Client: The target is a DUF4136 domain-containing protein from unclassified Desulfobulbaceae: MFKAKYFLPLFFVLFFLCSCGHKAAMVSSWVDSSGPDYHACDVLVIGVSKSEVVAKLWEAIFVEQFSAAGVQASANSVVIGHVPEPDRRSVEAAIQKAGAATVLITHVIDSSAETSTRPGFIRYEPGGFSHSLYGYYGRTYRAVYTPPLDVTRTTIRLETNLYDVAAARLIWSAQTEVRNPKLLRTDFGRVVGLLMTDMNKQGLLP

The starting design is a nanobody: DVQLQESGGGLVQAGGSLRLSCAASGSLSSFILTGWWRQAPGKEREFVARIFNDGSTYLADSVKGRFTISIDSAENTLALQMNRLKPEDTAVYYCFAFSDFIYWGQGTQVTVSS

Predicted structure:
């Protein structure tokens, strides 16, 4: 009866700590509680990006999620085409053309990158053999070298703001982070999900 | 991969009731929201109802007061209780679940005869 049974609890704690690393996280949010009960309705969605692909994808995912929640929404890139740096005139035109009552705008507020090196390693794979004199070895293993890799970790912080058009007021704001955004649709879907959850919690969805 | 399977569709007389169920291959509590859409022949799909994992619900005006959406946590199923059915409710009903993607069921036919 050794202390080996307490070895498992320490191993579980270490394993639990090593499993962290949320792909997307809510950082903060704020809602205007001083006025009427504002809601997201007839939403114009604007993704601020110089990349047309990124803006269109973000807007499409958000429109899809609003639609799934029973809220009408329009993508800015569909209403007026992609605008890399939206300004007052382009936003006003899109509001009018979409008949929007609210505007949701997302932009990048910070990005960081961190590089680390994974060490190289050698693994051994089964070799072939031959019935010929020169190739007559039993099954053999050959060394396969995997060189060191540089691994870059990227964290992007986004700010998403919801405005009431008629009041010209910011009614909700949220900050989110996403780590290593490689699969854009999945990664954007996760961020949108956090934002939709917070809007529901704050009473901004019907 | 998430799999959704609807059940409970069929033929019913106007004024009758049906209960649709949607079973998921994973826990329904892991989704942000779940719900129902429908598509009548020759029409675009339309929103019916949705429920967030905190229990907040929203129903389309055309079904409000007649339909109820709920989650049975014990059976891990999404349900749509449909009362006072009208011929206009005839459609294929699709369940959906959202987390990082929207997942759709295959649909179940509801036919309301006059």
């Amino acid at each position: 009866m050794f202390k080996a049974k307490y070895f498992l609890p320490l191993f579980f704690v270490l394993f639990f700590l090593c499993s962290c690393g949320h792909k997307a996280a809510m950082v903060s949010s704020w809602v205007d509680s001083s006025g009427p009960d504002y809601h997201a309705c007839d939403v114009l969605v604007i993704g601020v990006s110089k990349s047309e692909v990124v803006a269109k994808l973000w807007e499409a995912i958000f429109v899809e999620q609003f639609s799934a929640a029973g809220v009408q929404a329009s993508a800015n890139s569909v209403v007026i085409g992609h605008v890399p740096e939206p300004d007052r005139r382009s936003v006003e035109a899109a509001i009018q053309k979409a008949g929007a009552a609210t505007v949701l705008i997302t932009h990048v507020i910070d990005s960081s990158a961190e590089t680390s090196t994974r060490p190289g390693f050698i693994r051994y794979e089964p070799g072939g053999f031959s019935h010929s004199l020169y190739g007559y070895y039993g099954r053999t293993y050959r060394a396969v070298y995997t060189p060191p890799l540089d691994v870059t970790r990227t964290t992007i912080r986004l700010e998403t703001n919801l405005y009431d058009v008629a009041a010209a007021r910011l009614i909700w704001s949220a900050q989110t982070e996403v780590r290593n955004p490689k699969l854009l649709r999945t990664d954007f879907g996760r961020v949108v999900g956090l934002l939709m959850t917070d809007m529901n919690k704050q009473g901004l969805l019907p | 991969d998430v799999q959704l399977q609807e059940s409970g569709g069929g033929l019913v007389q106007a004024g009758g009731s049906l209960r649709l169920s949607c079973a998921a291959s994973g826990s329904l509590s892991s989704f942000i929201l779940t719900g129902w859409w429908r598509q009548a022949p020759g029409k675009e799909r339309e929103f019916v109802a949705r429920i967030f994992n905190d229990g907040s619900t929203y129903l389309a005006d055309s079904v409000k007061g007649r339909f109820t959406i709920s989650i049975d946590s014990a059976e891990n199923t999404l349900a749509l209780q449909m009362n006072r059915l009208k011929p206009e409710d005839t459609a294929v009903y699709y369940c959906f679940a959202f987390s990082d993607f929207i997942y759709w069921g295959q649909g179940t036919q509801v036919t309301v005869s006059s």

How does it sit?

Consultant: All structures and binding effects here are computed, not measured. Numbering runs sequentially along each chain, without an antibody scheme.

The binder's CDR2 meets target Ala69, Asn200 and loop residues Gly70, Leu205 and Pro206. CDR3 lies across helical stretches around target Gln65 and Thr186. Framework Trp37 and Phe47 cover target Ser67, Ala69 and Gly70, while Ile32 in CDR1 touches target Gly193. This design is our first reference, the best so far, on which the next step builds.

Client: What about changing binder Leu33 to Trp in CDR1, together with Phe52 to Leu in CDR2?

Consultant: Predicted affinity falls sharply. Leu33 only grazes target Ala68 and Ala69, while Phe52 rests against target Asn200 and Leu205. The variant has no reliable placement. Crowding by tryptophan or loss of the phenyl ring could be responsible.

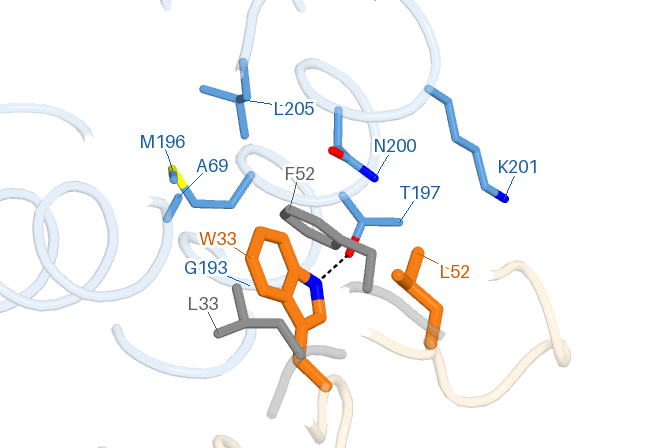
Leu33 to Trp and Phe52 to Leu near target Ala69, Asn200 and Leu205, with old side chains gray, new ones orange and target residues blue. The close-ups each come from a single predicted structure, whose polar contacts are dashed; only those that persist from model to model count as bonds in the text.

Client: And Asp54 to Thr in CDR2, with Ser99 to Asn in CDR3?

Consultant: The predicted effect is strongly negative. Asp54 hydrogen-bonds to target Asn200, and Ser99 brushes target Gly189. Threonine might lose that bond, or asparagine might not fit, but no dependable complex emerges to tell us.

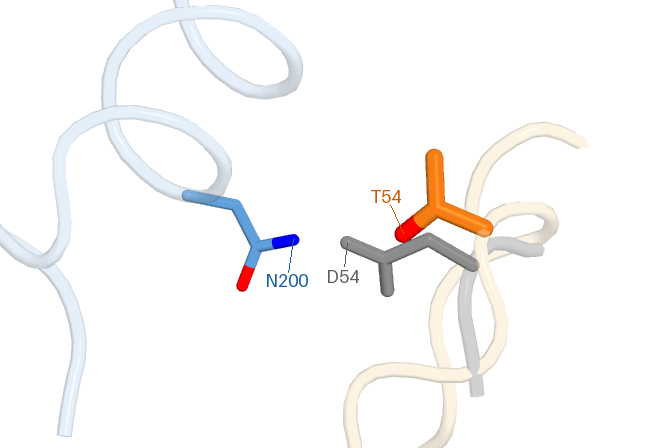
Asp54 to Thr beside target Asn200.

Client: What does Arg50 to Ile do in CDR2?

Consultant: It makes a far poorer predicted binder. Arginine hydrogen-bonds to the backbone of target Ala69 and Pro206. Isoleucine's side chain cannot, which plausibly explains why its docking is uncertain.

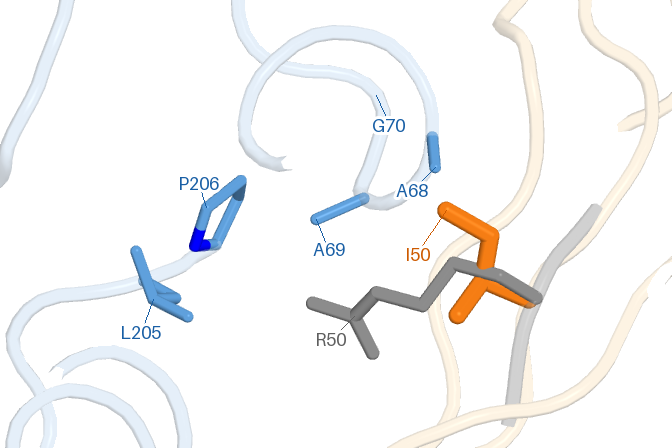
Arg50 to Ile, overlaid on the reference pose near target Ala69 and Pro206.

Client: Asp100 to Phe, in CDR3?

Consultant: That is expected to reduce affinity. Both side chains lie against target Arg190, but phenylalanine gives up a negative charge beside a positive one and adds bulk. Either might be the cost.

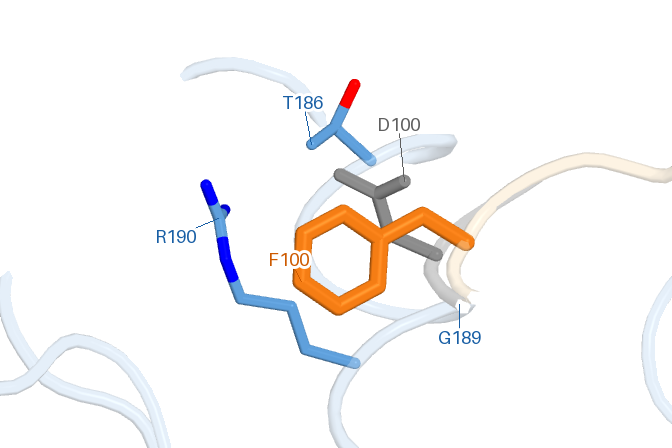
Asp100 to Phe near target Thr186, Gly189 and Arg190.

Client: How about Asp54 to Tyr?

Consultant: The modelled interface deteriorates. Tyrosine keeps the hydrogen bond to target Asn200 and reaches target Lys201. Binder Arg50 gains a bond to Asn200, and binder Phe52 meets target Met196. However, Arg50 loses its bond to the target's Ala69 backbone, and binder Tyr58 leaves target Gly70. Those losses seem to outweigh the gains.

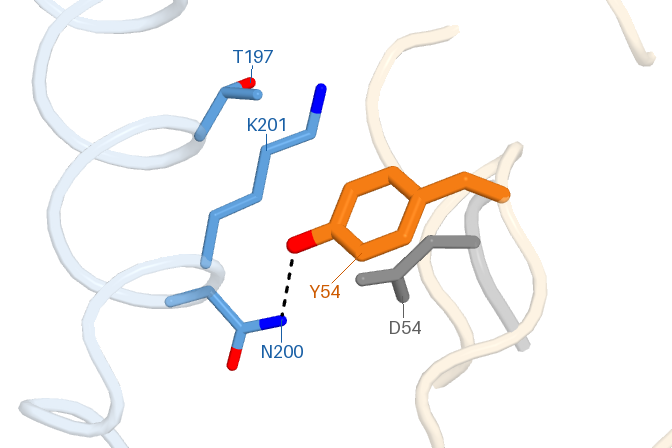
Asp54 to Tyr near target Thr197, Asn200 and Lys201.

Client: Ser56 to Tyr, also in CDR2?

Consultant: Predicted affinity falls steeply. Serine just reaches target Asn200, whereas tyrosine contacts target Arg185 and hydrogen-bonds to Thr186, with the binder sitting differently. Perhaps the original arrangement has no room for the ring.

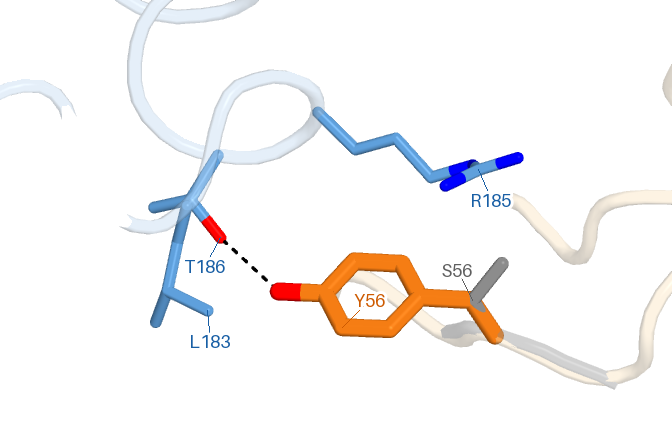
Ser56 to Tyr near target Arg185 and Thr186, with the old binder overlaid on the variant's pose.

Client: What happens with Arg50 to Tyr?

Consultant: The modelled interface deteriorates badly, leaving no trustworthy placement. Tyrosine can donate a hydrogen bond, but probably cannot bridge the backbone of target Ala69 and Pro206 as arginine's flexible, forked side chain does.

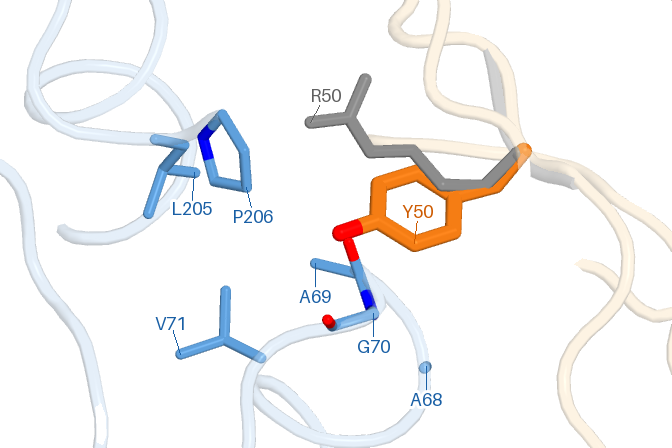
Arg50 to Tyr, overlaid on the reference pose near target Ala69, Gly70 and Pro206.

Client: And Arg50 to Val with Tyr58 to Leu, both in CDR2?

Consultant: This is a much poorer predicted binder, with an unresolved position. Valine cannot make arginine's bonds, and leucine removes the ring lying on target Gly70 and Pro206. Earlier steps suggest that losing Arg50 could suffice, so the effect at 58 is unknown.

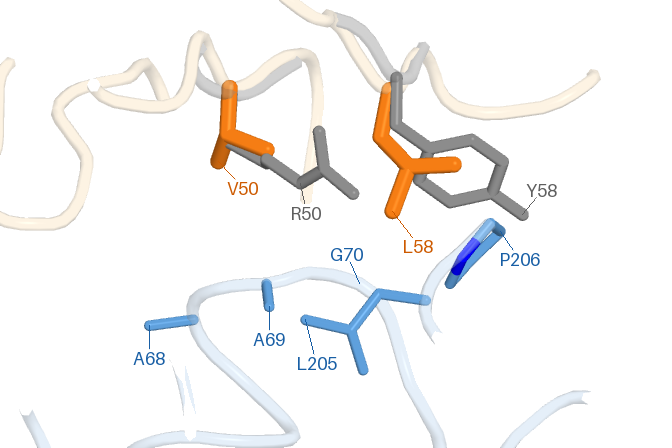
Arg50 to Val and Tyr58 to Leu, overlaid on the reference pose near target Ala69, Gly70 and Pro206.

Client: Phe96 to Ser, in CDR3?

Consultant: Predicted affinity rises, and this becomes the reference. Phenylalanine presses against target Ala68, while serine makes no lasting target contact. Binder Leu33 now settles against target Ala69, so removing the ring may let neighbouring residues sit closer.

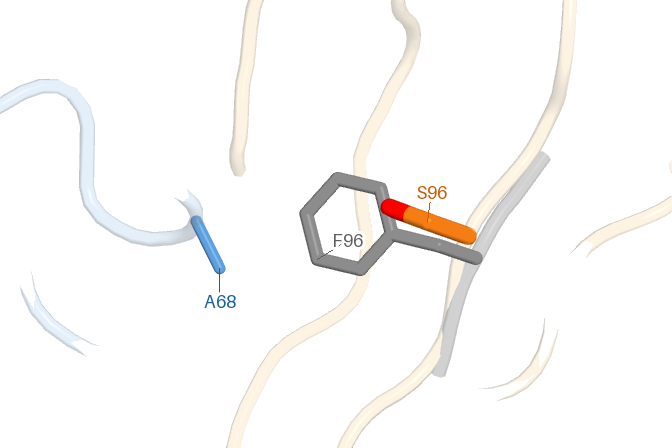
Phe96 to Ser beside target Ala68.

Client: What about Phe98 to Tyr in the same loop?

Consultant: The predicted effect is about neutral, so the reference stays. Phenylalanine touches target Gln65 and Gly193. Tyrosine hydrogen-bonds to Gln65 and adds target Glu64 and Ala68, but loses Gly193. The trade appears even, perhaps partly because burying a hydroxyl costs its bonds to water.

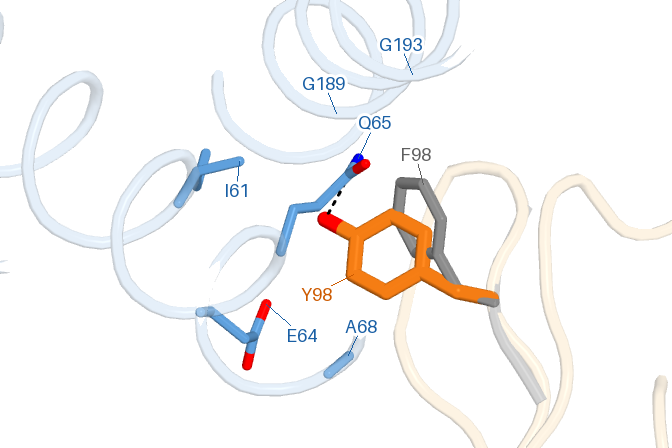
Phe98 to Tyr among target Glu64, Gln65, Ala68 and Gly193.

Client: Asp100 to Ser with Ile102 to Leu, both in CDR3?

Consultant: The modelled interface improves, and both changes carry forward. In the reference, Asp100 rests on target Thr186; serine instead meets target Gly189 and Arg190. Leucine keeps isoleucine's contact with target Glu64 and adds Ala68. A small residue may nestle better against glycine, and leucine's branching may suit the helix, but neither change can be credited alone.

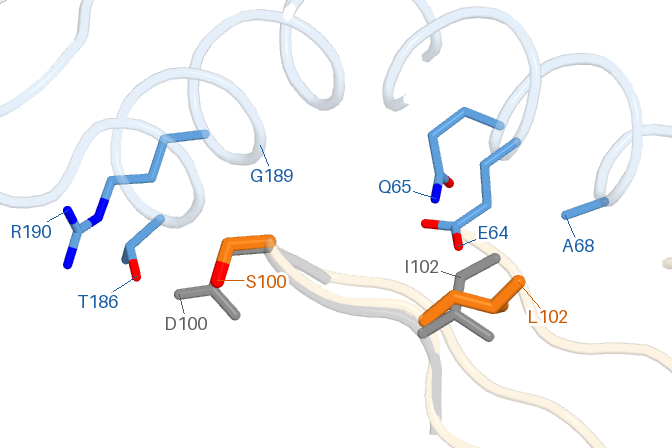
Asp100 to Ser and Ile102 to Leu near target Glu64, Ala68, Gly189 and Arg190.

Client: How does Phe98 to Val fare?

Consultant: It is expected to enhance affinity and joins the reference. Valine retains target Gln65 and gives up Gly193, while binder Ser100 gains target Thr186. The smaller side chain may let CDR3 fit more snugly.

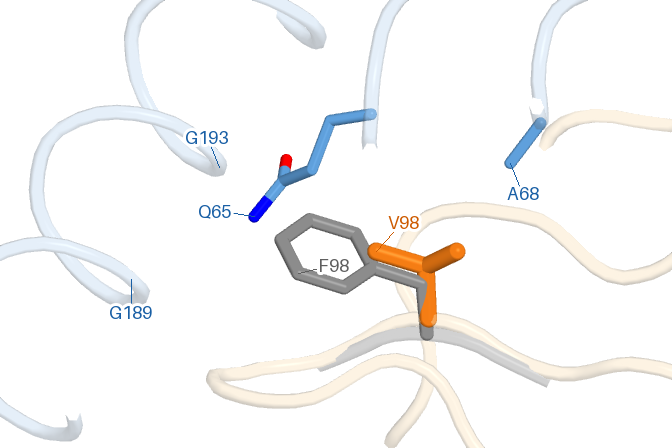
Phe98 to Val near target Gln65 and Gly193.

Client: Phe52 to Lys with Ser100 to Pro?

Consultant: The predicted effect is severely negative, with no convincing complex. Phe52 now lies against target Ala69, Asn200 and Leu205, a partly nonpolar patch that may not suit a charge. Ser100 touches target Thr186 and Gly189, and its backbone hydrogen-bonds to target Arg185, a geometry proline could distort. Either change might be responsible.

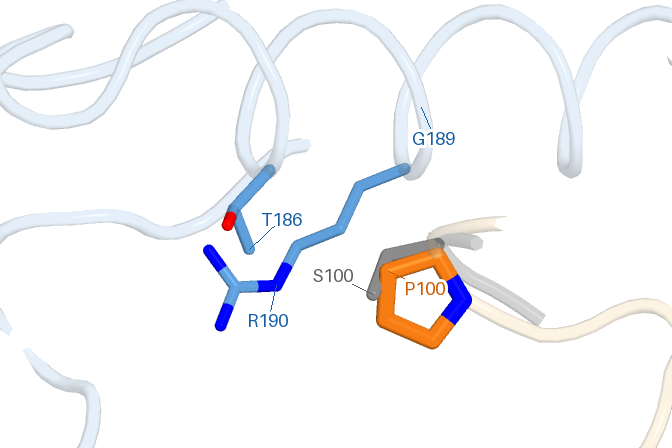
Ser100 to Pro, overlaid on the reference pose near target Thr186, Gly189 and Arg190.

Client: And Phe52 to Tyr alone?

Consultant: Predicted affinity falls a long way. The ring exchanges target Ala69, Asn200 and Leu205 for Leu57, Ile61 and Arg185, hydrogen-bonding to the Arg185 backbone. That relocation suggests the original patch accommodates even an added hydroxyl poorly.

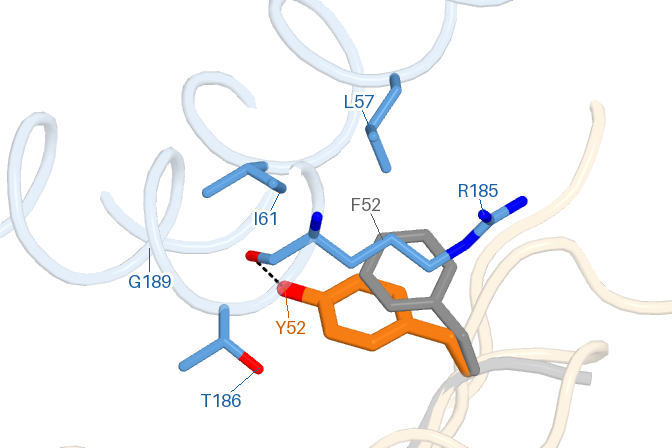
Phe52 to Tyr near target Leu57, Ile61 and Arg185, with the old binder overlaid on the variant's pose.

Client: Leu28 to Ile, in CDR1?

Consultant: Predicted affinity is essentially unchanged, and the reference keeps leucine. Neither residue consistently touches the target, which probably explains the indifference.

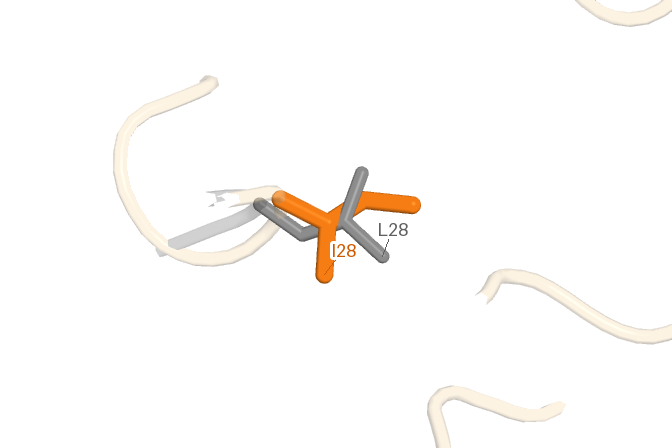
Leu28 to Ile, with no target residue close enough to draw.

Client: What does Phe101 to Trp do in CDR3?

Consultant: It gives a comparable predicted binder and is not kept. Both rings lie against target Arg185, as aromatics often do with arginine. Tryptophan replaces packing against target Thr186 with a hydrogen bond, for no apparent net gain.

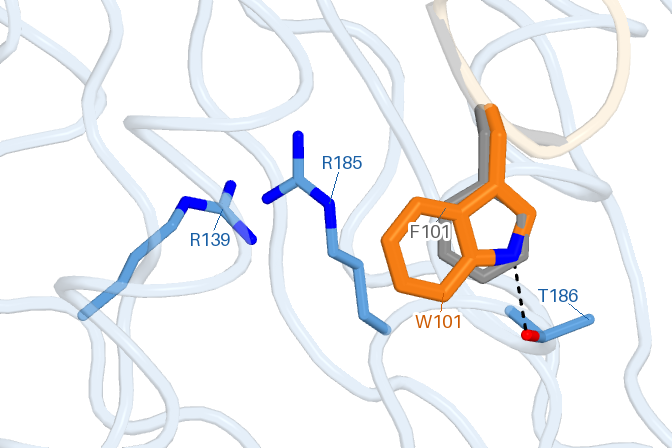
Phe101 to Trp near target Arg139, Arg185 and Thr186.

Client: Which design comes out best overall?

Consultant: The one combining Phe96 to Ser, Phe98 to Val, Asp100 to Ser and Ile102 to Leu. It is a far better predicted binder than the start, with a confidently modelled interface: DVQLQESGGGLVQAGGSLRLSCAASGSLSSFILTGWWRQAPGKEREFVARIFNDGSTYLADSVKGRFTISIDSAENTLALQMNRLKPEDTAVYYCSAVSSFLYWGQGTQVTVSS

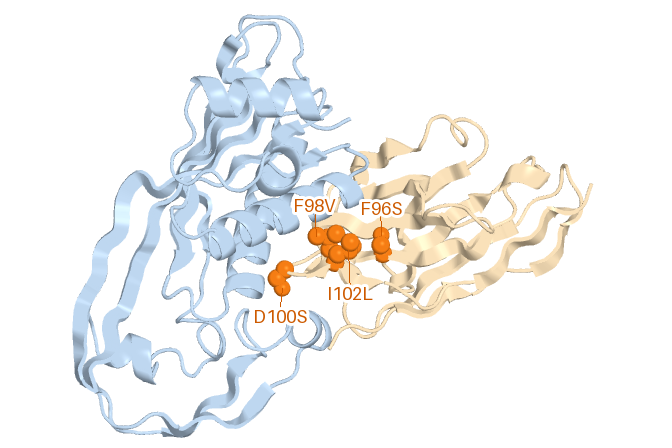
The final complex, with the target pale blue, the binder pale orange and changed side chains as orange spheres.

Client: So what does this target want from a binder?

Consultant: The predictions favor preserving CDR2: Arg50 to bond with the backbone of target Ala69 and Pro206, and Phe52 as a plain aromatic ring against target Ala69, Asn200 and Leu205. Small, polar Asp54 and Ser56 both hydrogen-bond to target Asn200 in the final model. Binder Tyr58, Trp37, Phe47, Ile32 and Leu33 supply further packing, though none is changed alone.

In CDR3, they favor small Ser96, compact Val98 against target Gln65, and Ser100 paired with Leu102. Either phenylalanine or tryptophan serves at binder position 101, beside target Arg185. They argue against replacing Arg50 or Phe52, and against placing large rings at binder positions 54, 56, 96, 98 or 100.